# Nanobody substitutions against bacterial uracil-DNA glycosylase

Target, bacterial uracil-DNA glycosylase: MAMLINLTAVKYCAFCKYWWDPACQYIKPNINTQWYIEPSGRCRCIKRGTDTLANQTCQNYICKIEL

Starting nanobody (VHH), numbered sequentially rather than by an antibody scheme: DVQLVESGGGLVQAGGSLRVSCAASGRTDSIDFMGWFRQAPGKEREFVAAILWSDGSTYYADSVKGRFTISRDSAKNTVYLQMNSLKPEDTAVYYCAAVNLDISPSGNYRDLYNYWGQGTQVTVSS

Predicted complex (target, then binder):
Amino acid sequence: MAMLINLTAVKYCAFCKYWWDPACQYIKPNINTQWYIEPSGRCRCIKRGTDTLANQTCQNYICKIEL
Amino acid sequence: DVQLVESGGGLVQAGGSLRVSCAASGRTDSIDFMGWFRQAPGKEREFVAAILWSDGSTYYADSVKGRFTISRDSAKNTVYLQMNSLKPEDTAVYYCAAVNLDISPSGNYRDLYNYWGQGTQVTVSS
């Protein structure tokens, strides 16, 4: 189920440039810094080499969204 | 910069096969992954397949799994989409796209892919 969150308040994998979601299927923009995420999404993190959930965090986080 | 040129589109009968190609030129050493999208008239552009350049990992849209295969020739900086068991609903303009992870997306999230080709028409007749 999609969640609405503020991009600036989190460091979720779903917004990380290294989280390989090539279809961009697990995030959708709303207004300003508000975004929908699908927290059950699972993709490969290319820095870790393993899959993570959309709402996990890691030390290699770099946001792929420019505001 | 990077330029992408698609080729290999055409007319094919339902149940047939077609291979489209995307040649990358310019600063291609910066490409992290490439993919294919398609857009039928009056519809939104949809993701088809992607390939991670470093290790060849692939990802497919559910609508094409088992029928389409994405592959690469890293020596030629070229990506291929082999399309088998084609259906009329596969009719679309097929676009190649590429991502350099060192470049921030534009200010528009919807443009996560940095580079796009001009497209190649694929038409599947019944």
């Amino acid at each position: 189920m999609a969640m609405l969150i503020n991009l600036t308040a989190v460091k979720y994998c779903a917004f990380c440039k290294y989280w390989w979601d090539p279809a961009c299927q697990y995030i959708k923009p709303n207004i300003n810094t508000q975004w929908y995420i699908e927290p059950s999404g699972r993709c490969r993190c290319i820095k870790r080499g393993t899959d993570t959930l959309a709402n996990q965090t890691c030390q290699n986080y770099i946001c792929k969204i420019e505001l | 910069d990077v330029q992408l040129v698609e080729s290999g589109g055409g007319l094919v009968q339902a149940g047939g096969s077609l291979r489209v190609s995307c040649a990358a030129s310019g600063r291609t050493d910066s490409i992290d992954f490439m993919g294919w999208f398609r857009q039928a008239p009056g519809k939104e552009r949809e993701f088809v397949a992607a390939i991670l350049w470093s290790d060849g990992s692939t990802y497919y849209a559910d609508s094409v799994k088992g029928r389409f295969t994405i592959s690469r020739d890293s020596a030629k900086n070229t990506v291929y989409l082999q399309m088998n068991s084609l259906k009329p609903e596969d009719t679309a303009v097929y676009y190649c796209a590429a991502v350099n992870l060192d470049i921030s997306p534009s200010g528009n999230y919807r443009d996560l892919y940095n580079y796009w080709g001009q497209g190649t028409q694929v038409t599947v007749s019944s």

All structures and binding outcomes here are computational estimates, and none has been measured.

## CDR1 and CDR2 at target Trp20

The first step, p.Leu52Glu in CDR2, gave a far poorer predicted binder than the starting design, which remained the parent (the best design so far). Leu52 had rested against target Trp20 and Ile46, whereas the variant could not be placed reliably on the target. A carboxylate is costly to remove from water, so it probably suited this nonpolar patch badly.

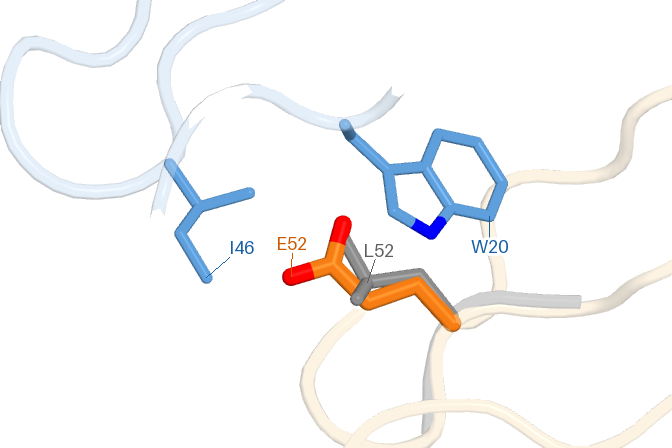
The p.Leu52Glu variant laid onto the parent's pose beside target Trp20 and Ile46, with the old side chain gray, the new one orange and target residues blue. Only one of the repeated predictions is pictured each time, with dashes for its possible hydrogen bonds; the description keeps to bonds found in a majority of the models.

In CDR1, p.Phe33Leu was predicted to diminish binding sharply and was dropped. Phe33 had lain against target Trp20 and Pro22, and with leucine no dependable complex emerged. Leucine is also hydrophobic, which suggests that the size or flat face of the phenyl ring mattered against the target's rings.

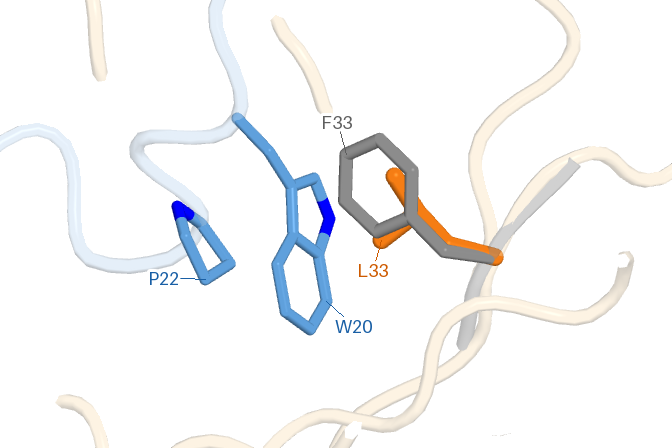
The p.Phe33Leu variant overlaid on the parent's pose, with target Trp20 and Pro22.

## CDR3 at target Pro22 and Trp35

With p.Tyr113Lys, the nanobody was expected to be a much weaker binder, so the parent stayed. Tyr113 had contacted target Pro22 and hydrogen-bonded to its backbone. The variant's binding mode was uncertain, but a flexible, charged lysine was plausibly a poor substitute for a rigid ring holding a hydroxyl in place.

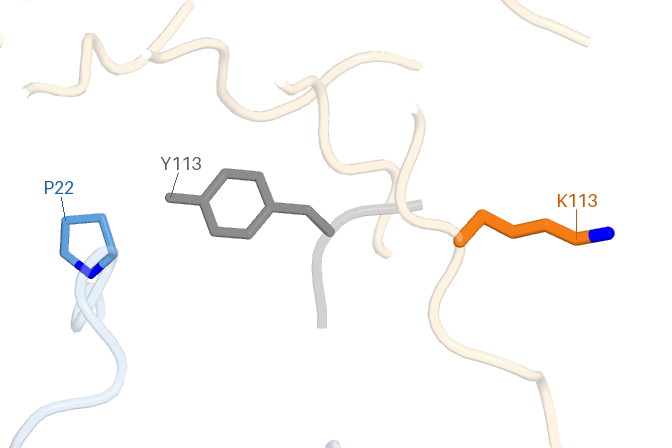
The p.Tyr113Lys variant superimposed on the parent's pose at target Pro22.

The substitution p.Tyr109Leu left predicted binding about the same and was not adopted. Leucine touched target Ile27, Pro29 and Trp35, just as tyrosine had. Nonpolar bulk apparently sufficed at this position, with no evident need for the ring or its hydroxyl.

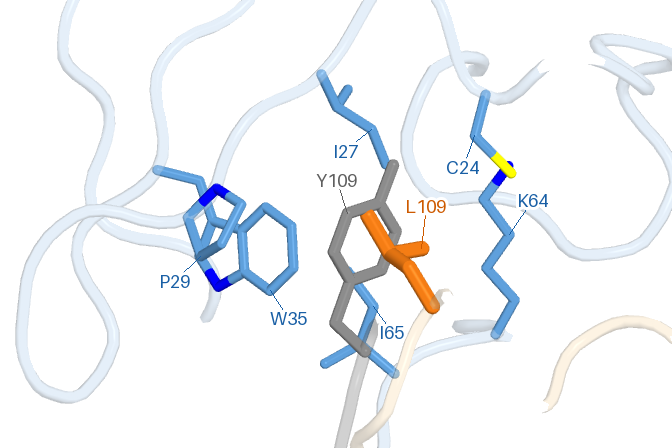
The site of p.Tyr109Leu, with target residues including Ile27, Pro29 and Trp35.

## CDR2 along the target's Trp20 to Gln25 loop

Next, p.Tyr59Gln produced a better predicted binder and became the parent. Gln59 preserved the tyrosine's packing against target Trp20 and Pro22 and its hydrogen bond to target Gln25, and added a hydrogen bond to the Trp20 backbone. The slim amide, both a donor and an acceptor, may have matched the loop's polar groups better. Elsewhere, binder Leu52 reached target Arg44, while binder Phe33 lost its contact with target Pro22 and binder Tyr113 lost its bond to that residue's backbone.

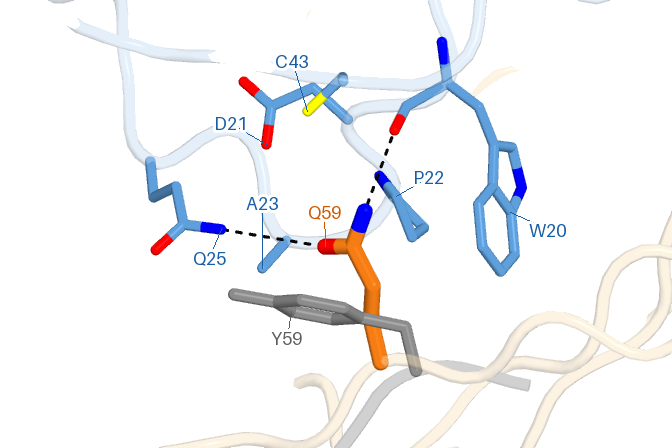
The p.Tyr59Gln substitution among target residues including Trp20, Pro22 and Gln25.

On this new parent, p.Ala50Tyr was predicted to diminish binding greatly and was discarded. The alanine's methyl group had sat against target Trp20 and Pro22, and the variant had no trustworthy placement. There was probably too little room for a tyrosine ring so close to the loop.

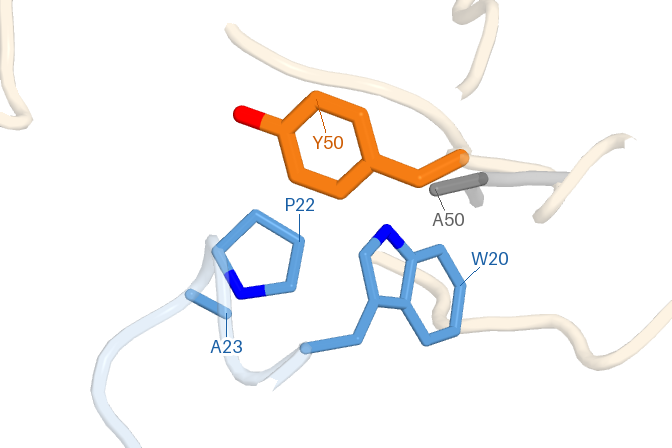
The site of p.Ala50Tyr, with target Trp20, Pro22 and Ala23.

## CDR3 at target Lys17 and Tyr18

The p.Leu101Arg variant was a poorer predicted binder and was not kept. Arginine retained the hydrogen bond from its own backbone to target Lys17 but lost leucine's packing against Lys17 and Tyr18. Its positive charge may also have been unwelcome near the lysine. Other contacts shifted both ways: binder Phe33, Pro105 and Leu112 gained packing, binder Ala50 and Leu52 lost some, and binder Gln59 no longer bonded to target Gln25.

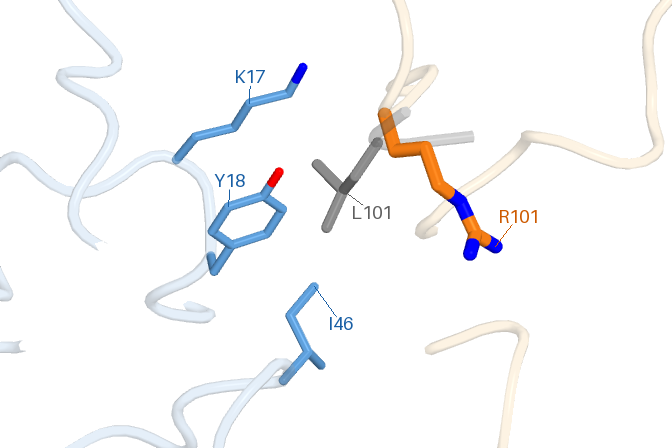
The p.Leu101Arg substitution beside target Lys17, Tyr18 and Ile46.

One position along, p.Asp102Glu made no appreciable difference to predicted binding, and the parent stood. Asp102 had only grazed target Tyr18, while the longer glutamate formed a salt bridge with target Lys47. The cost of shedding water and ordering flexible side chains may have cancelled the attraction.

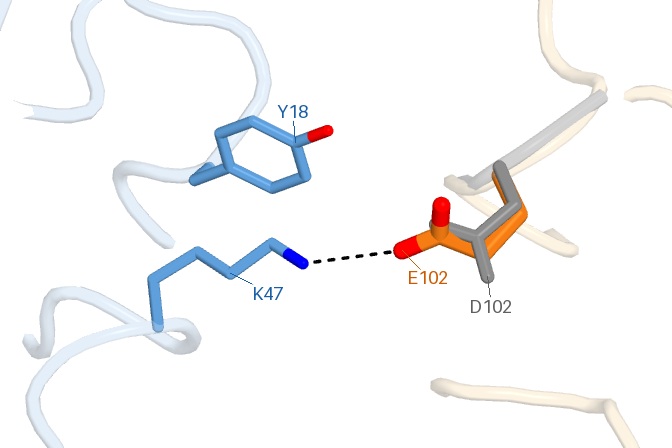
The site of p.Asp102Glu, with target Tyr18 and Lys47.

Predicted binding was essentially unchanged by p.Leu112Met, which was set aside. In this parent Leu112 lay against target Lys17 and Lys64, whereas methionine only brushed Lys17. That packing therefore seemed to contribute little.

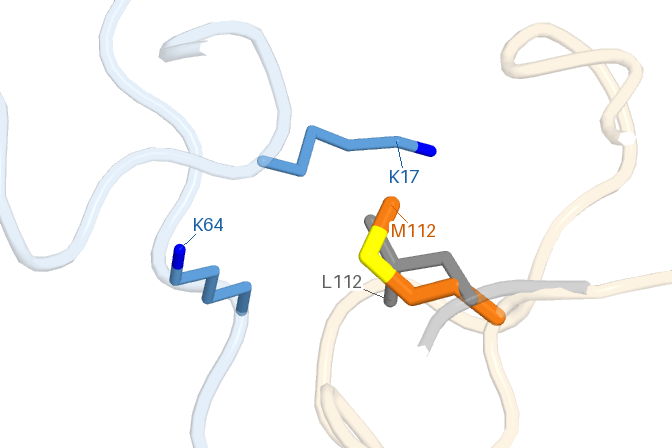
The p.Leu112Met substitution near target Lys17 and Lys64.

## CDR2 around target Trp20

Back in CDR2, p.Leu52Pro was expected to make a far weaker binder and was rejected. Leu52 had been touching target Trp20, Arg44 and Ile46, and the proline variant found no convincing orientation. Proline has a shorter reach and constrains the backbone. Together with the glutamate result, this suggested a need for a nonpolar side chain long enough to meet the patch.

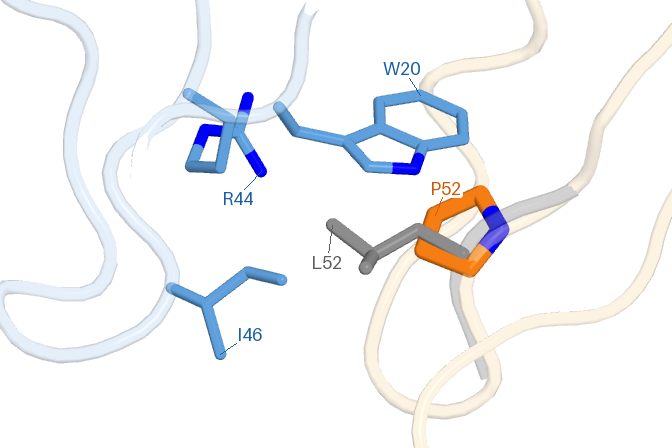
The p.Leu52Pro variant laid onto the parent's pose, with target Trp20, Arg44 and Ile46.

The p.Thr58Val variant was neither a better nor a poorer predicted binder, so threonine stayed. Both residues made only glancing contact with target Trp20, and exchanging a hydroxyl for a methyl group presumably altered little that the target encountered.

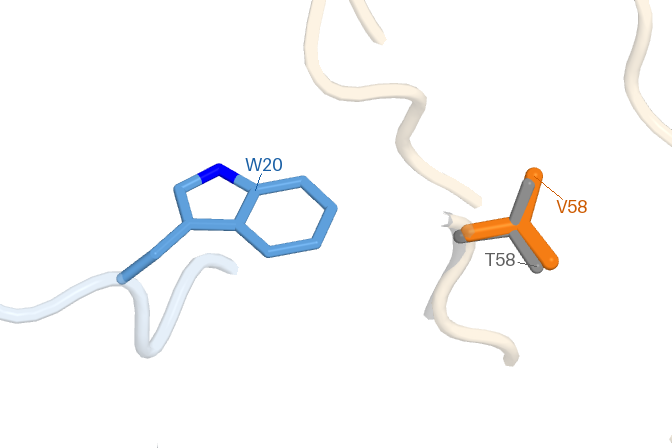
The site of p.Thr58Val, with target Trp20.

After p.Ile51Val, expected binding was level with the parent, which was retained. Isoleucine and the shorter valine both scarcely reached target Trp20. Although position 51 lies between the sensitive Ala50 and Leu52 of the binder, neighbors in sequence often point their side chains in different directions.

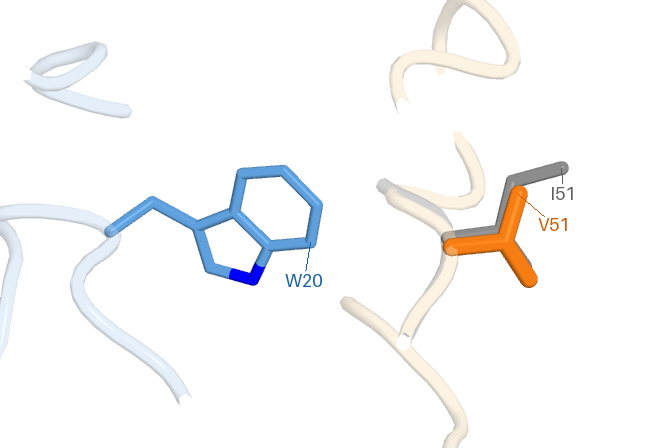
The p.Ile51Val substitution and target Trp20.

## CDR3 at target Ile27 and Trp35

The substitution p.Asn108Tyr was predicted to boost binding and was carried forward alongside Gln59. Asn108 had merely skimmed target Lys64. Tyr108 instead lay across target Cys24, Ile27, Lys28, Pro29 and Trp35 and hydrogen-bonded to the Ile27 backbone. Tyrosine likely suited this patch because it could cover nonpolar surface while also satisfying a polar backbone group.

The surroundings adjusted too. Binder Ser106 met target Glu66, and binder Tyr113 recovered its bond to the target's Pro22 backbone. Binder Tyr109 gave up target Pro29, and binder Leu52 left target Arg44.

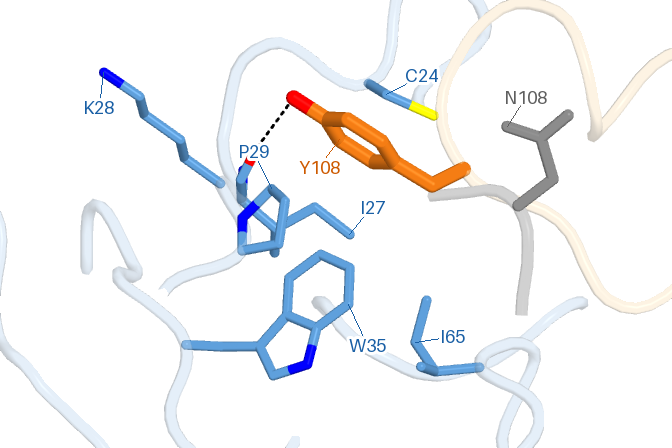
The p.Asn108Tyr substitution, with the old binder laid onto the new pose and target residues including Ile27, Pro29 and Trp35.

## CDR1 at target Trp20 and Pro22

Tried again on the parent carrying Gln59 and Tyr108, p.Phe33Leu gave a much poorer predicted binder and was dropped. Phe33 touched both target Trp20 and Pro22 in this parent, but leucine reached only Trp20. A large penalty in both backgrounds supported the inference that the broad aromatic ring fitted this spot better than a branched chain.

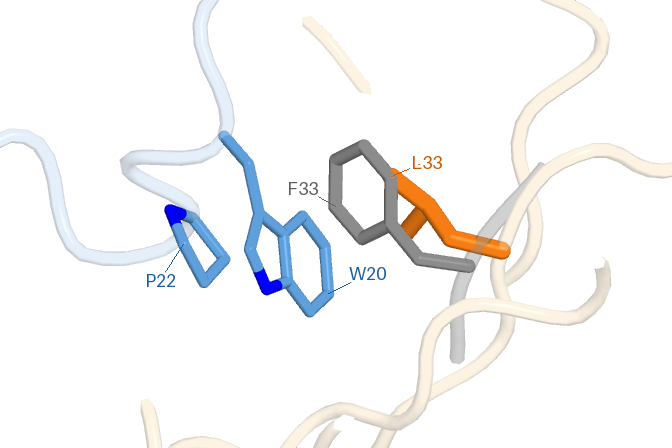
The site of p.Phe33Leu, with target Trp20 and Pro22.

## CDR3 position 101 at target Lys17

The step p.Leu101Asp was predicted to diminish binding severely, leaving the parent in place. Leu101 had contacted target Lys17 and Tyr18 and bonded to Lys17 through its own backbone, while the aspartate variant could not be positioned with any certainty. A charge complementary to the lysine apparently could not replace nonpolar packing.

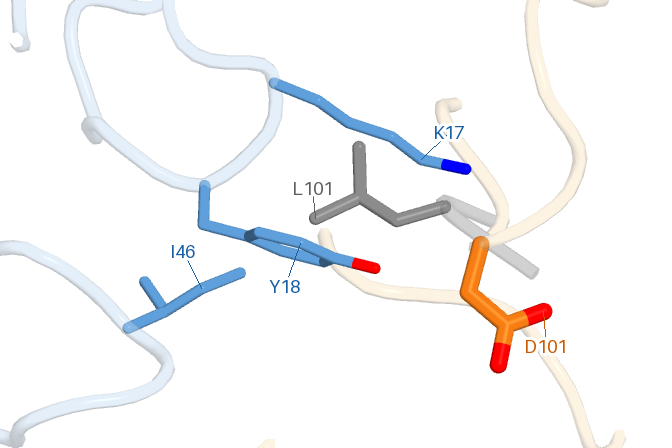
The p.Leu101Asp substitution beside target Lys17, Tyr18 and Ile46.

At the same position, p.Leu101Asn was expected to yield a much weaker binder and was not kept. The backbone hydrogen bond to target Lys17 survived, but the packing against Lys17 and Tyr18 disappeared. Binder Gln59 also lost its bond to target Gln25, although binder Pro105 and Leu112 gained contacts with target Lys64 and Cys24, respectively. Positive, negative and neutral polar replacements had all fallen behind, pointing to the loss of leucine's hydrophobic contact as the shared cause.

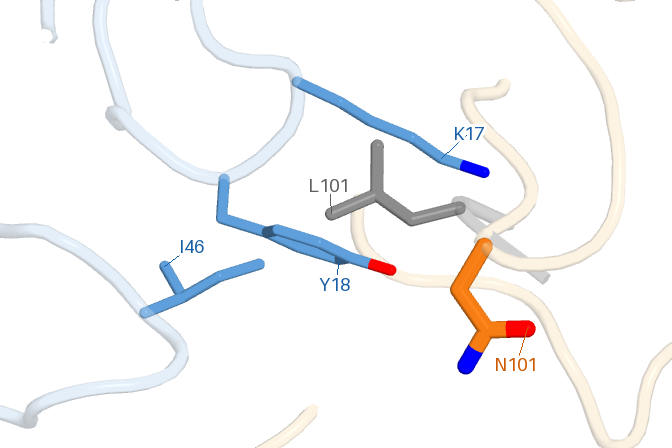
The site of p.Leu101Asn, with target Lys17, Tyr18 and Ile46.

## CDR2 at target Arg44

With p.Ser57Glu, the nanobody was a better predicted binder, and the substitution was kept. Ser57 had hardly reached target Trp20 and Arg44. Glutamate leaned on Trp20 and formed a salt bridge with Arg44, and binder Tyr109 picked up a contact with target Ala23. The combination of packing and charge pairing seemingly outweighed any repulsion from the nearby target Asp51.

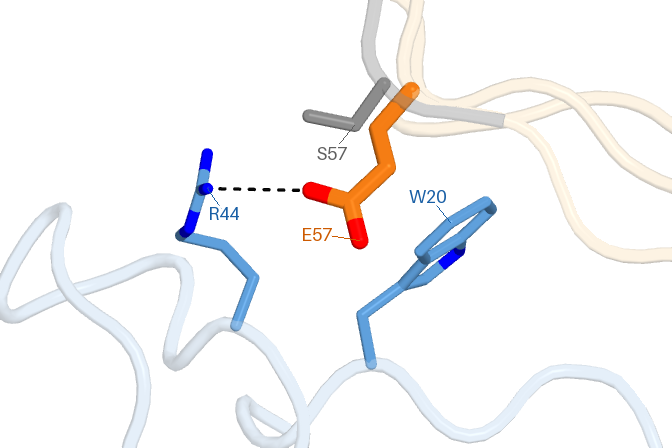
The p.Ser57Glu substitution beside target Trp20 and Arg44.

## The whole interface

The best design overall carried p.Ser57Glu/p.Tyr59Gln/p.Asn108Tyr. It was a far better predicted binder than the starting nanobody, though confidence in its modelled interface was only moderate.

Final nanobody: DVQLVESGGGLVQAGGSLRVSCAASGRTDSIDFMGWFRQAPGKEREFVAAILWSDGETQYADSVKGRFTISRDSAKNTVYLQMNSLKPEDTAVYYCAAVNLDISPSGYYRDLYNYWGQGTQVTVSS

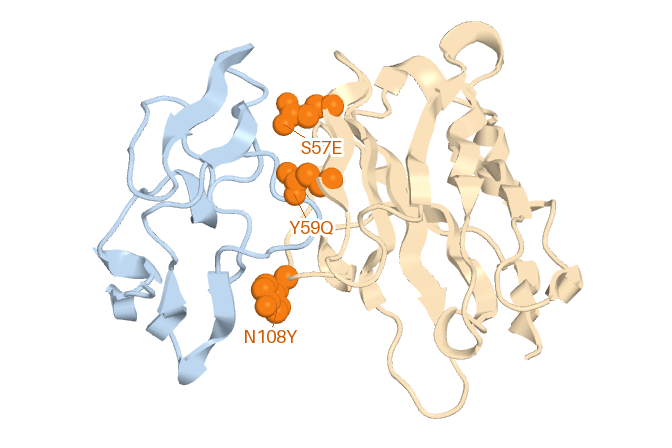
The final complex, with the target pale blue, the binder pale orange and the side chains of p.Ser57Glu/p.Tyr59Gln/p.Asn108Tyr as orange spheres.

The predictions favored a close nonpolar fit around target Trp20 and Pro22. On the binder, that meant an aromatic ring at 33, a small residue at 50 and leucine at 52, with the unvaried framework Phe47 alongside. Gln59 and Tyr113 added hydrogen bonds to the backbone of the same target loop.

Around this center, they favored leucine at binder position 101 against target Lys17 and Tyr18, and tyrosine at 108 across target Ile27, Pro29 and Trp35. Glutamate was preferred to serine at 57, where it and binder Asp55 both paired with target Arg44. The modest changes tried at binder positions 51, 58, 102, 109 and 112 were tolerated without benefit, even when one added a salt bridge.

The changes to avoid in the binder, by these predictions, were polar or charged residues at 101, glutamate or proline at 52, a bulky ring at 50, and replacement of the aromatic side chains at 33 and 113.